The target was thioredoxin from Hokovirus HKV1.

Target sequence: MYKLVETEEEFEDIVMNGEYDHICINFGTTFCSSCKIFQPIYESVSNMEKYKNIAFLKINMDKVDNVGELYNINKWPTIILLDKGDLKTTYNPYICYDKTLEKFEEYLCILNNDDLVNDSSDDF

Starting nanobody, numbered sequentially like the target: QVQLVESGGGLVQAGGSLRLSCAASGFTVSYFDMYWYRQAPGKEREWVAAIYRDDGSTEYADSVKGRFTISRDNAKNTVYLQMNSLKPEDTAVYYCYVKFLREYWGQGTQVTVSA

Predicted structure:
């Protein structure tokens, strides 16, 4: 399940409280067609049991732009991963028919490899 | 909500030692850079020491280098400032500080070093 973050203070509280070591953030805008296509994929992945240890957030840059500026976000959609408050990587989802979900899950495996110490989820 | 609570201040003779504590709540200290600042009467608040989130590396103002040590205990969510070889010019209110997007300061703890 993802959380729509509506204020800078809300974002800060989530990152700072330490409930989740891994935070995945989806940056988009109101009138972004690729964001609309990615949205159901993001929601589906956020509900998967294997990612229960990841906090999935969504930020609309039209409403909460200061956070995107902190991470230099200038394309939509853009995904970032934080590990213990540190920016790990940035990812622009590739919207490609039947591959978008698979590519997003491959991206998330970068985080899990560090914490799970298991190579069964090899990235290419 | 983020809170920082300093303790351990007091009156000490020059050459003595004190250990300050900063108990943090509402966030995990190891995820963020943590700082000590101090403010002497009539002066601006000045940086004293830092402990960095990743590897726990430390940095000090020149005026305290070699005498003060910042550390943290992640299990207690607490940051410390060990102050040795104290001088009268170390007299100040000492503040714990963290910033991610907003600045958070503790209430301060008074350190007084008598000659």
């Amino acid at each position: 399940m993802y959380k729509l973050v509506e204020t800078e203070e809300e974002f800060e509280d989530i990152v700072m409280n330490g409930e989740y070591d891994h935070i995945c953030i989806n940056f988009g805008t109101t009138f972004c067609s690729s964001c609309k296509i990615f949205q159901p994929i993001y929601e589906s992945v956020s509900n998967m049991e294997k990612y229960k240890n990841i906090a999935f957030l969504k930020i609309n840059m039209d409403k909460v732009d200061n956070v995107g500026e902190l991470y230099n976000i200038n394309k939509w959609p853009t995904i970032i991963l934080l590990d213990k408050g540190d920016l790990k990587t940035t990812y622009n989802p590739y919207i490609c028919y039947d591959k978008t979900l698979e590519k997003f899950e491959e991206y998330l495996c970068i985080l899990n490899n560090d914490d799970l110490v298991n190579d069964s989820s090899d990235d290419f | 909500q983020v809170q920082l609570v300093e303790s351990g201040g007091g009156l000490v003779q020059a050459g003595g030692s004190l250990r300050l504590s900063c108990a943090a709540s509402g966030f995990t200290v190891s995820y963020f850079d943590m700082y000590w600042y101090r403010q002497a009467p009539g002066k601006e608040r000045e940086w004293v020491a830092a402990i960095y989130r990743d590897d726990g590396s430390t940095e000090y103002a020149d005026s305290v280098k070699g005498r003060f040590t910042i550390s943290r205990d992640n299990a207690k969510n607490t940051v410390y400032l060990q102050m040795n070889s104290l001088k009268p010019e170390d007299t100040a209110v000492y503040y714990c500080y963290v910033k991610f997007l907003r600045e958070y300061w503790g209430q301060g703890t008074q350190v007084t070093v008598s000659a």

All structures and binding outcomes described here were computed, and none was measured.

## Mutant 1: D54S

D54S, in CDR2, scored level with the starting nanobody. The aspartate had lain near the like-charged target D86, whereas serine made no lasting contact. Removing this possible repulsion brought no evident benefit, and D54 was retained.

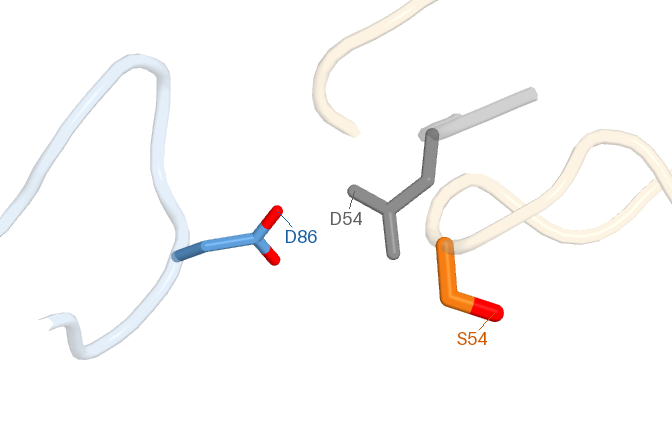
D54S near target D86, with the old side chain in gray, the new one in orange and the target in blue. The close-ups each come from a single predicted structure, whose polar contacts are dashed; only those that persist from model to model count as bonds in the text.

## Mutant 2: Y31W

Y31W, in CDR1, was expected to enhance affinity. Tyrosine had touched target G18 and K84 and hydrogen-bonded to D21; tryptophan lay against all three. Its broader ring may have outweighed the loss of that bond and of the contact between binder F32 and target V15. This mutant became the parent sequence, on which further changes were made.

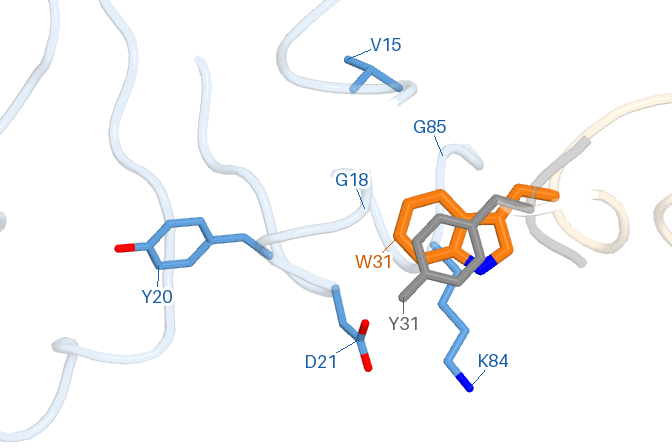
Y31W with target G18, D21 and K84.

## Mutant 3: Y104H

Y104H, in CDR3, left predicted affinity essentially unchanged. Histidine preserved the hydrogen bond to target E12 but no longer reached M16, while binder V98 and L101 gained contacts with target M16 and L70, respectively. The change was not kept.

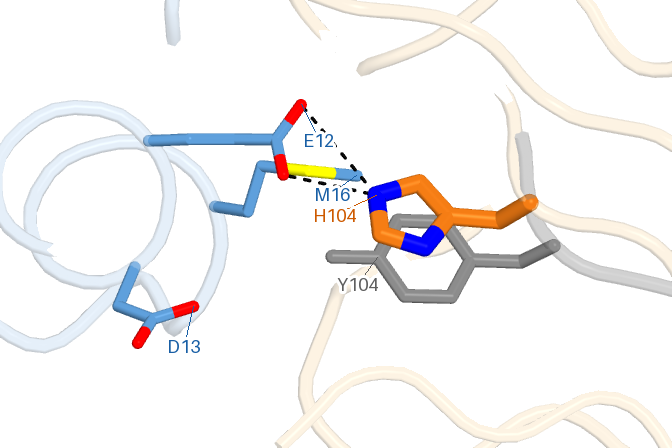
Y104H with target E12, D13 and M16.

## Mutant 4: W31R/F100Y

W31R/F100Y scored below the parent sequence and was discarded. Arginine formed a salt bridge with target D21 but gave up the contact with G18. In CDR3, tyrosine kept the phenylalanine's contacts and added a hydrogen bond to target Y71. The new polar interactions may not have compensated for losing the tryptophan's flat surface, although this mutant could not separate the two changes.

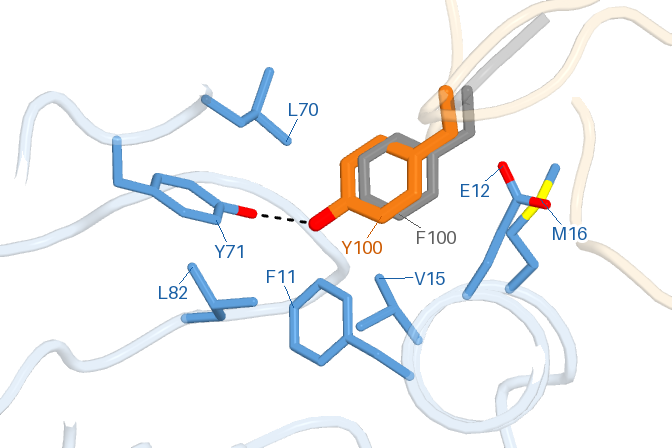
F100Y with target F11, V15, M16, L70 and Y71.

## Mutant 5: F100L

F100L was expected to reduce affinity sharply and was rejected. Phenylalanine had rested against target F11, E12, V15, M16 and L70, a largely hydrophobic patch. With the smaller leucine, the complex could not be modelled reliably, so the cause could not be traced to particular contacts in this background.

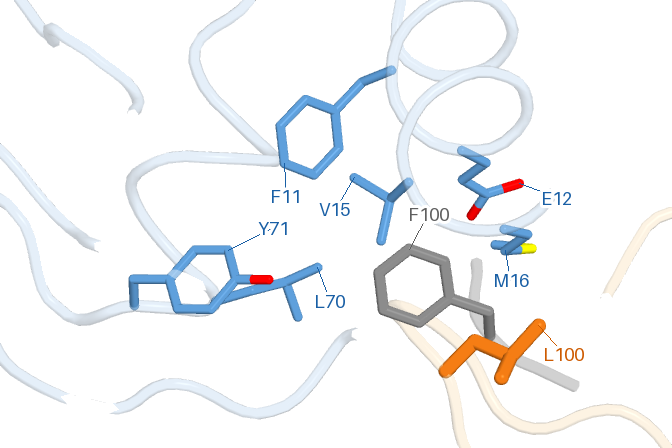
F100L with target F11, E12, V15, M16 and L70.

## Mutant 6: F27M/D54G

F27M/D54G scored above the parent sequence and replaced it. Methionine touched target M16, as phenylalanine had, and glycine removed the negative charge near target D86. Binder T28 gained hydrogen bonds to the backbone of target M16 and N17, and binder V98 contacted M16. The flexible methionine may have let CDR1 settle more closely, but neither change was tested alone.

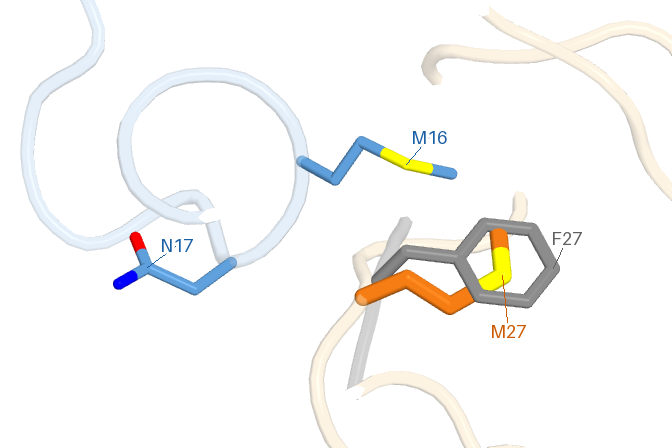
F27M with target M16 and N17.

## Mutant 7: F100Y

With F100Y alone, predicted affinity was about the same. Tyrosine extended the ring's contacts to target L70 and Y71 and hydrogen-bonded to the latter, while binder T28 lost its bond to target N17. This tolerance suggested that W31R had been the costly change in mutant 4, although the background differed. F100 stayed.

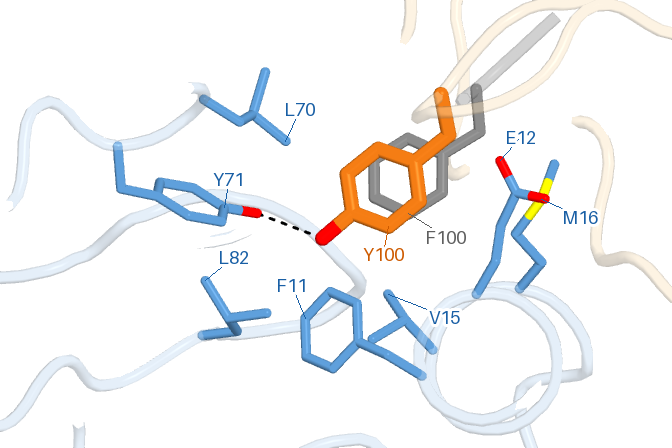
F100Y with target F11, M16, L70 and Y71.

## Mutant 8: T28V

T28V, in CDR1, was expected to enhance affinity and was carried forward. Valine maintained the backbone-to-backbone hydrogen bond with target M16 but lacked the threonine's bond to the N17 backbone. The two residues have similar shapes, and the contacts did not explain why the nonpolar one fared better.

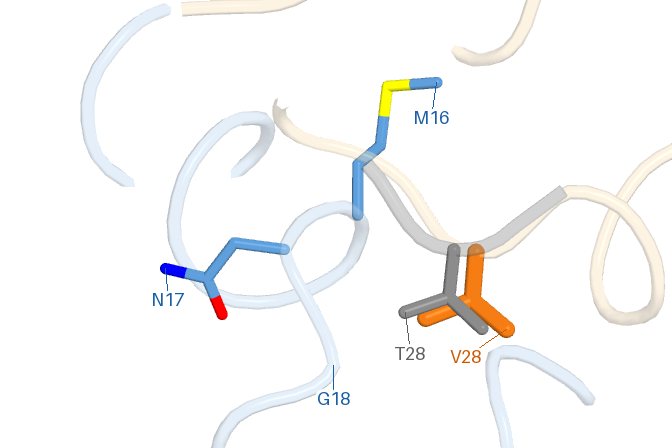
T28V with target M16, N17 and G18.

## Mutant 9: G26W/F32D

The double CDR1 change G26W/F32D scored far below the parent sequence and was dropped. G26 had only grazed target M16 and N17, whereas F32 had lain against V15 and M16. No dependable binding arrangement emerged for the mutant. A charge beside those nonpolar side chains was a plausible cause, though the added bulk at position 26 could have contributed.

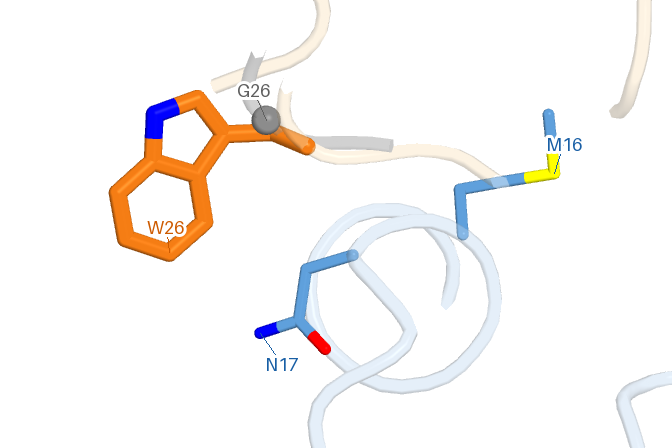
G26W with target M16 and N17.

## Mutant 10: V28F/F32Y

A large reduction in affinity was expected for V28F/F32Y, which was not retained. F28 touched target G18 but lost the backbone hydrogen bond to M16. Y32 contacted target M16 without V15, and binder V98 lost its own contact with M16. Either the larger ring or the added hydroxyl may have disturbed the fit around this methionine.

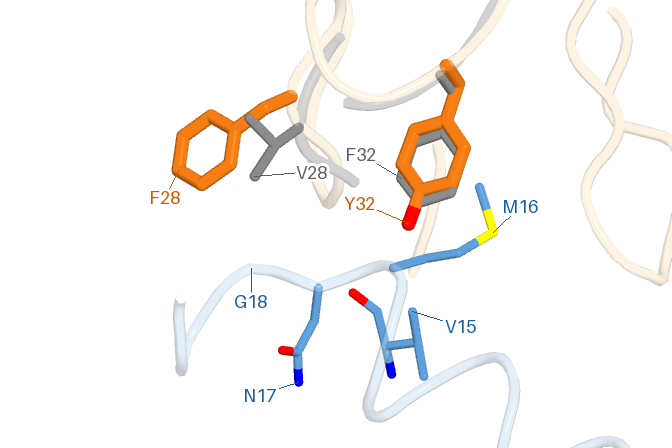
V28F/F32Y with target V15, M16, N17 and G18.

## Mutant 11: F32W/Y104N

F32W/Y104N scored on a par with the parent sequence, which was kept. Tryptophan preserved the contacts with target V15 and M16 and reached G85, while asparagine lost the hydrogen bond to target E12 and scarcely met it. Binder R53 and L101 also ceased to rest against target D86 and L70, respectively. Position 32 apparently had room for a larger ring, though gains and losses may have cancelled.

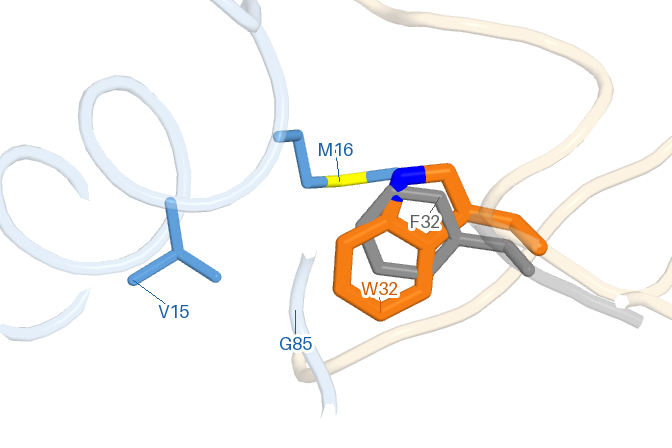
F32W with target V15, M16 and G85.

## Mutant 12: G26S/F100L

For G26S/F100L, no appreciable shift in affinity was expected, and neither change was adopted. Serine, like glycine, only brushed target M16 and N17. Leucine retained target M16 and L70 but lost F11, E12 and V15, and binder R53 no longer rested against target D86. The contrast with mutant 5 suggested that the need for a ring at position 100 depended on the rest of the binder, whether G26S or the changes adopted in between.

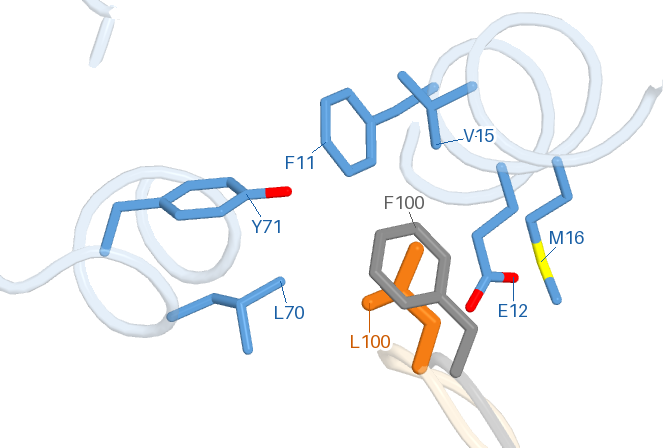
F100L with target F11, V15, M16 and L70.

## Mutant 13: F100Y

F100Y, now in the background containing V28, again scored level with the parent sequence. Tyrosine kept all the phenylalanine's contacts and hydrogen-bonded to target Y71. That bond may only have repaid the cost of taking the hydroxyl out of water, and F100 remained.

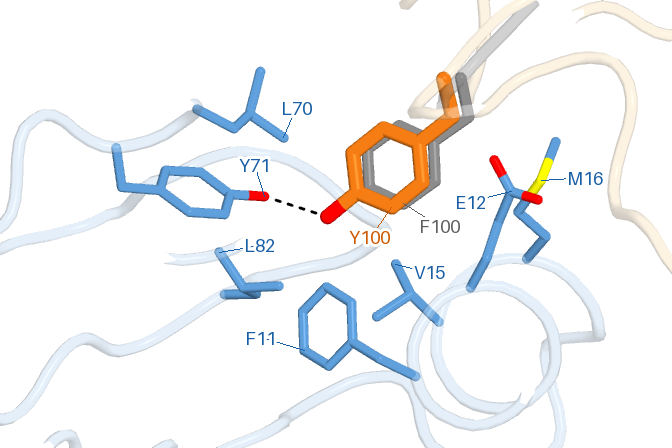
F100Y with target F11, M16, L70 and Y71.

## Mutant 14: W31E/L101G

W31E/L101G was expected to reduce affinity greatly and was set aside. W31 had covered target G18, D21 and K84, while L101, in CDR3, had contacted target E8, F11, E12 and L70. The mutant could not be placed on the target with confidence. Two substantial side chains had been lost and a negative charge introduced near D21, so either change could have been responsible.

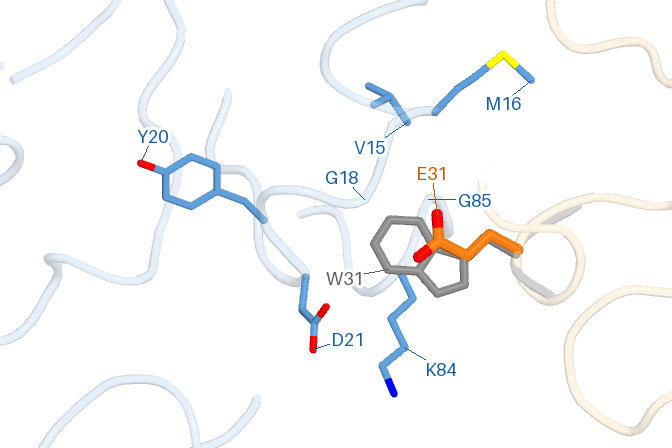
W31E, laid onto the parent sequence's pose, with target G18, D21 and K84.

## Mutant 15: L101I/Y104H

L101I/Y104H scored above the parent sequence and succeeded it. Isoleucine reproduced the leucine's contacts, including the backbone hydrogen bond to target E12, and histidine bonded to E12 as tyrosine had. Binder R102 lost a salt bridge with target E9, so the contacts did not account for the gain. Y104H had been neutral earlier, hinting at a better fit for isoleucine, but L101I was not tested alone.

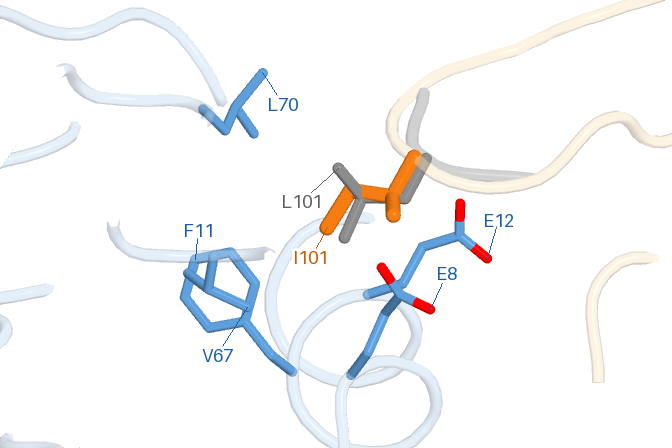
L101I with target E8, F11, E12 and L70.

## Mutant 16: G26F/R102K

Predicted affinity held steady with G26F/R102K, and the parent sequence was retained. F26 made only marginal contact with target M16 and N17, suggesting that this position tolerated bulk. In CDR3, lysine exchanged the arginine's salt bridges with target E12 and D13 for one with E9, while preserving the backbone hydrogen bond to E12.

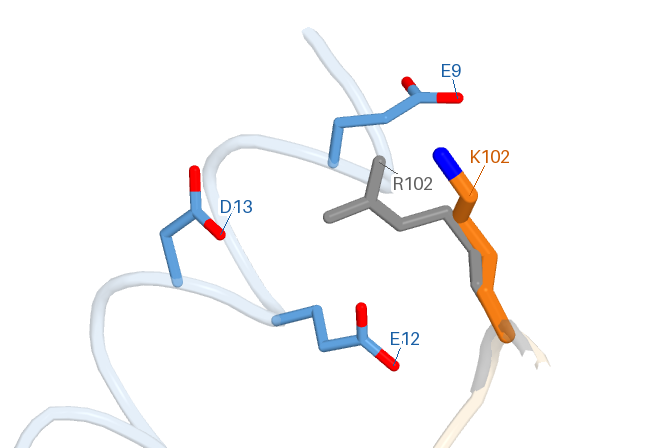
R102K with target E9, E12 and D13.

## Mutant 17: R102N

R102N scored about the same as the parent sequence and was not adopted. Asparagine gave up the salt bridges with target E12 and D13 but kept the backbone hydrogen bond to E12 and added another bond to it. Positive charge therefore seemed dispensable here, even beside an acidic helix.

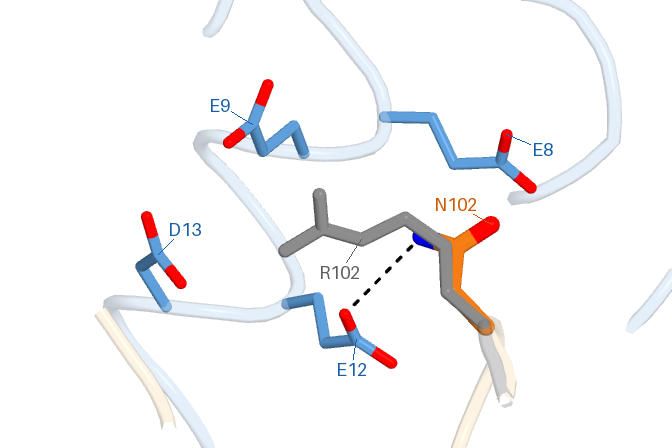
R102N with target E9, E12 and D13.

## The final design and the target's preferences

The best design was mutant 15, carrying F27M/T28V/Y31W/D54G/L101I/Y104H. It scored far above the starting nanobody, and its interface was predicted with confidence.

Final sequence: QVQLVESGGGLVQAGGSLRLSCAASGMVVSWFDMYWYRQAPGKEREWVAAIYRGDGSTEYADSVKGRFTISRDNAKNTVYLQMNSLKPEDTAVYYCYVKFIREHWGQGTQVTVSA

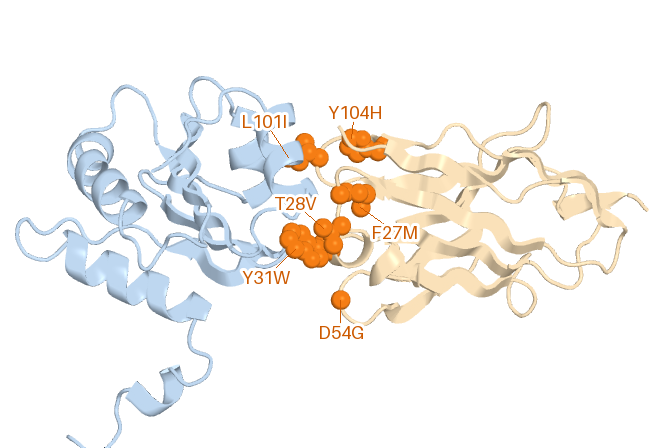
The final complex, with the target in pale blue, the binder in pale orange and side chains differing from the start as orange spheres.

The predictions favored a binder organized around target M16 and E12. Binder V2, M27, F32, V98 and F100 surrounded M16 with nonpolar side chains, and V28 bonded to its backbone. Target E12 received hydrogen bonds from H104 and the backbone at positions 101 and 102. Binder W31 covered the target loops at G18, D21 and K84, and R53 paired with target D86.

In the binder, the preferred side chains were tryptophan at 31, valine at 28 and a branched hydrophobic residue at 101. Phenylalanine or tryptophan suited 32, and phenylalanine or tyrosine suited 100, where leucine was unreliable. Positions 26, 54, 102 and 104 were more permissive, and additional polar bonds did not assure higher predicted affinity. The predictions argued against charge at 31 or 32, glycine at 101, and F28 together with Y32, although each of these warnings came from paired changes.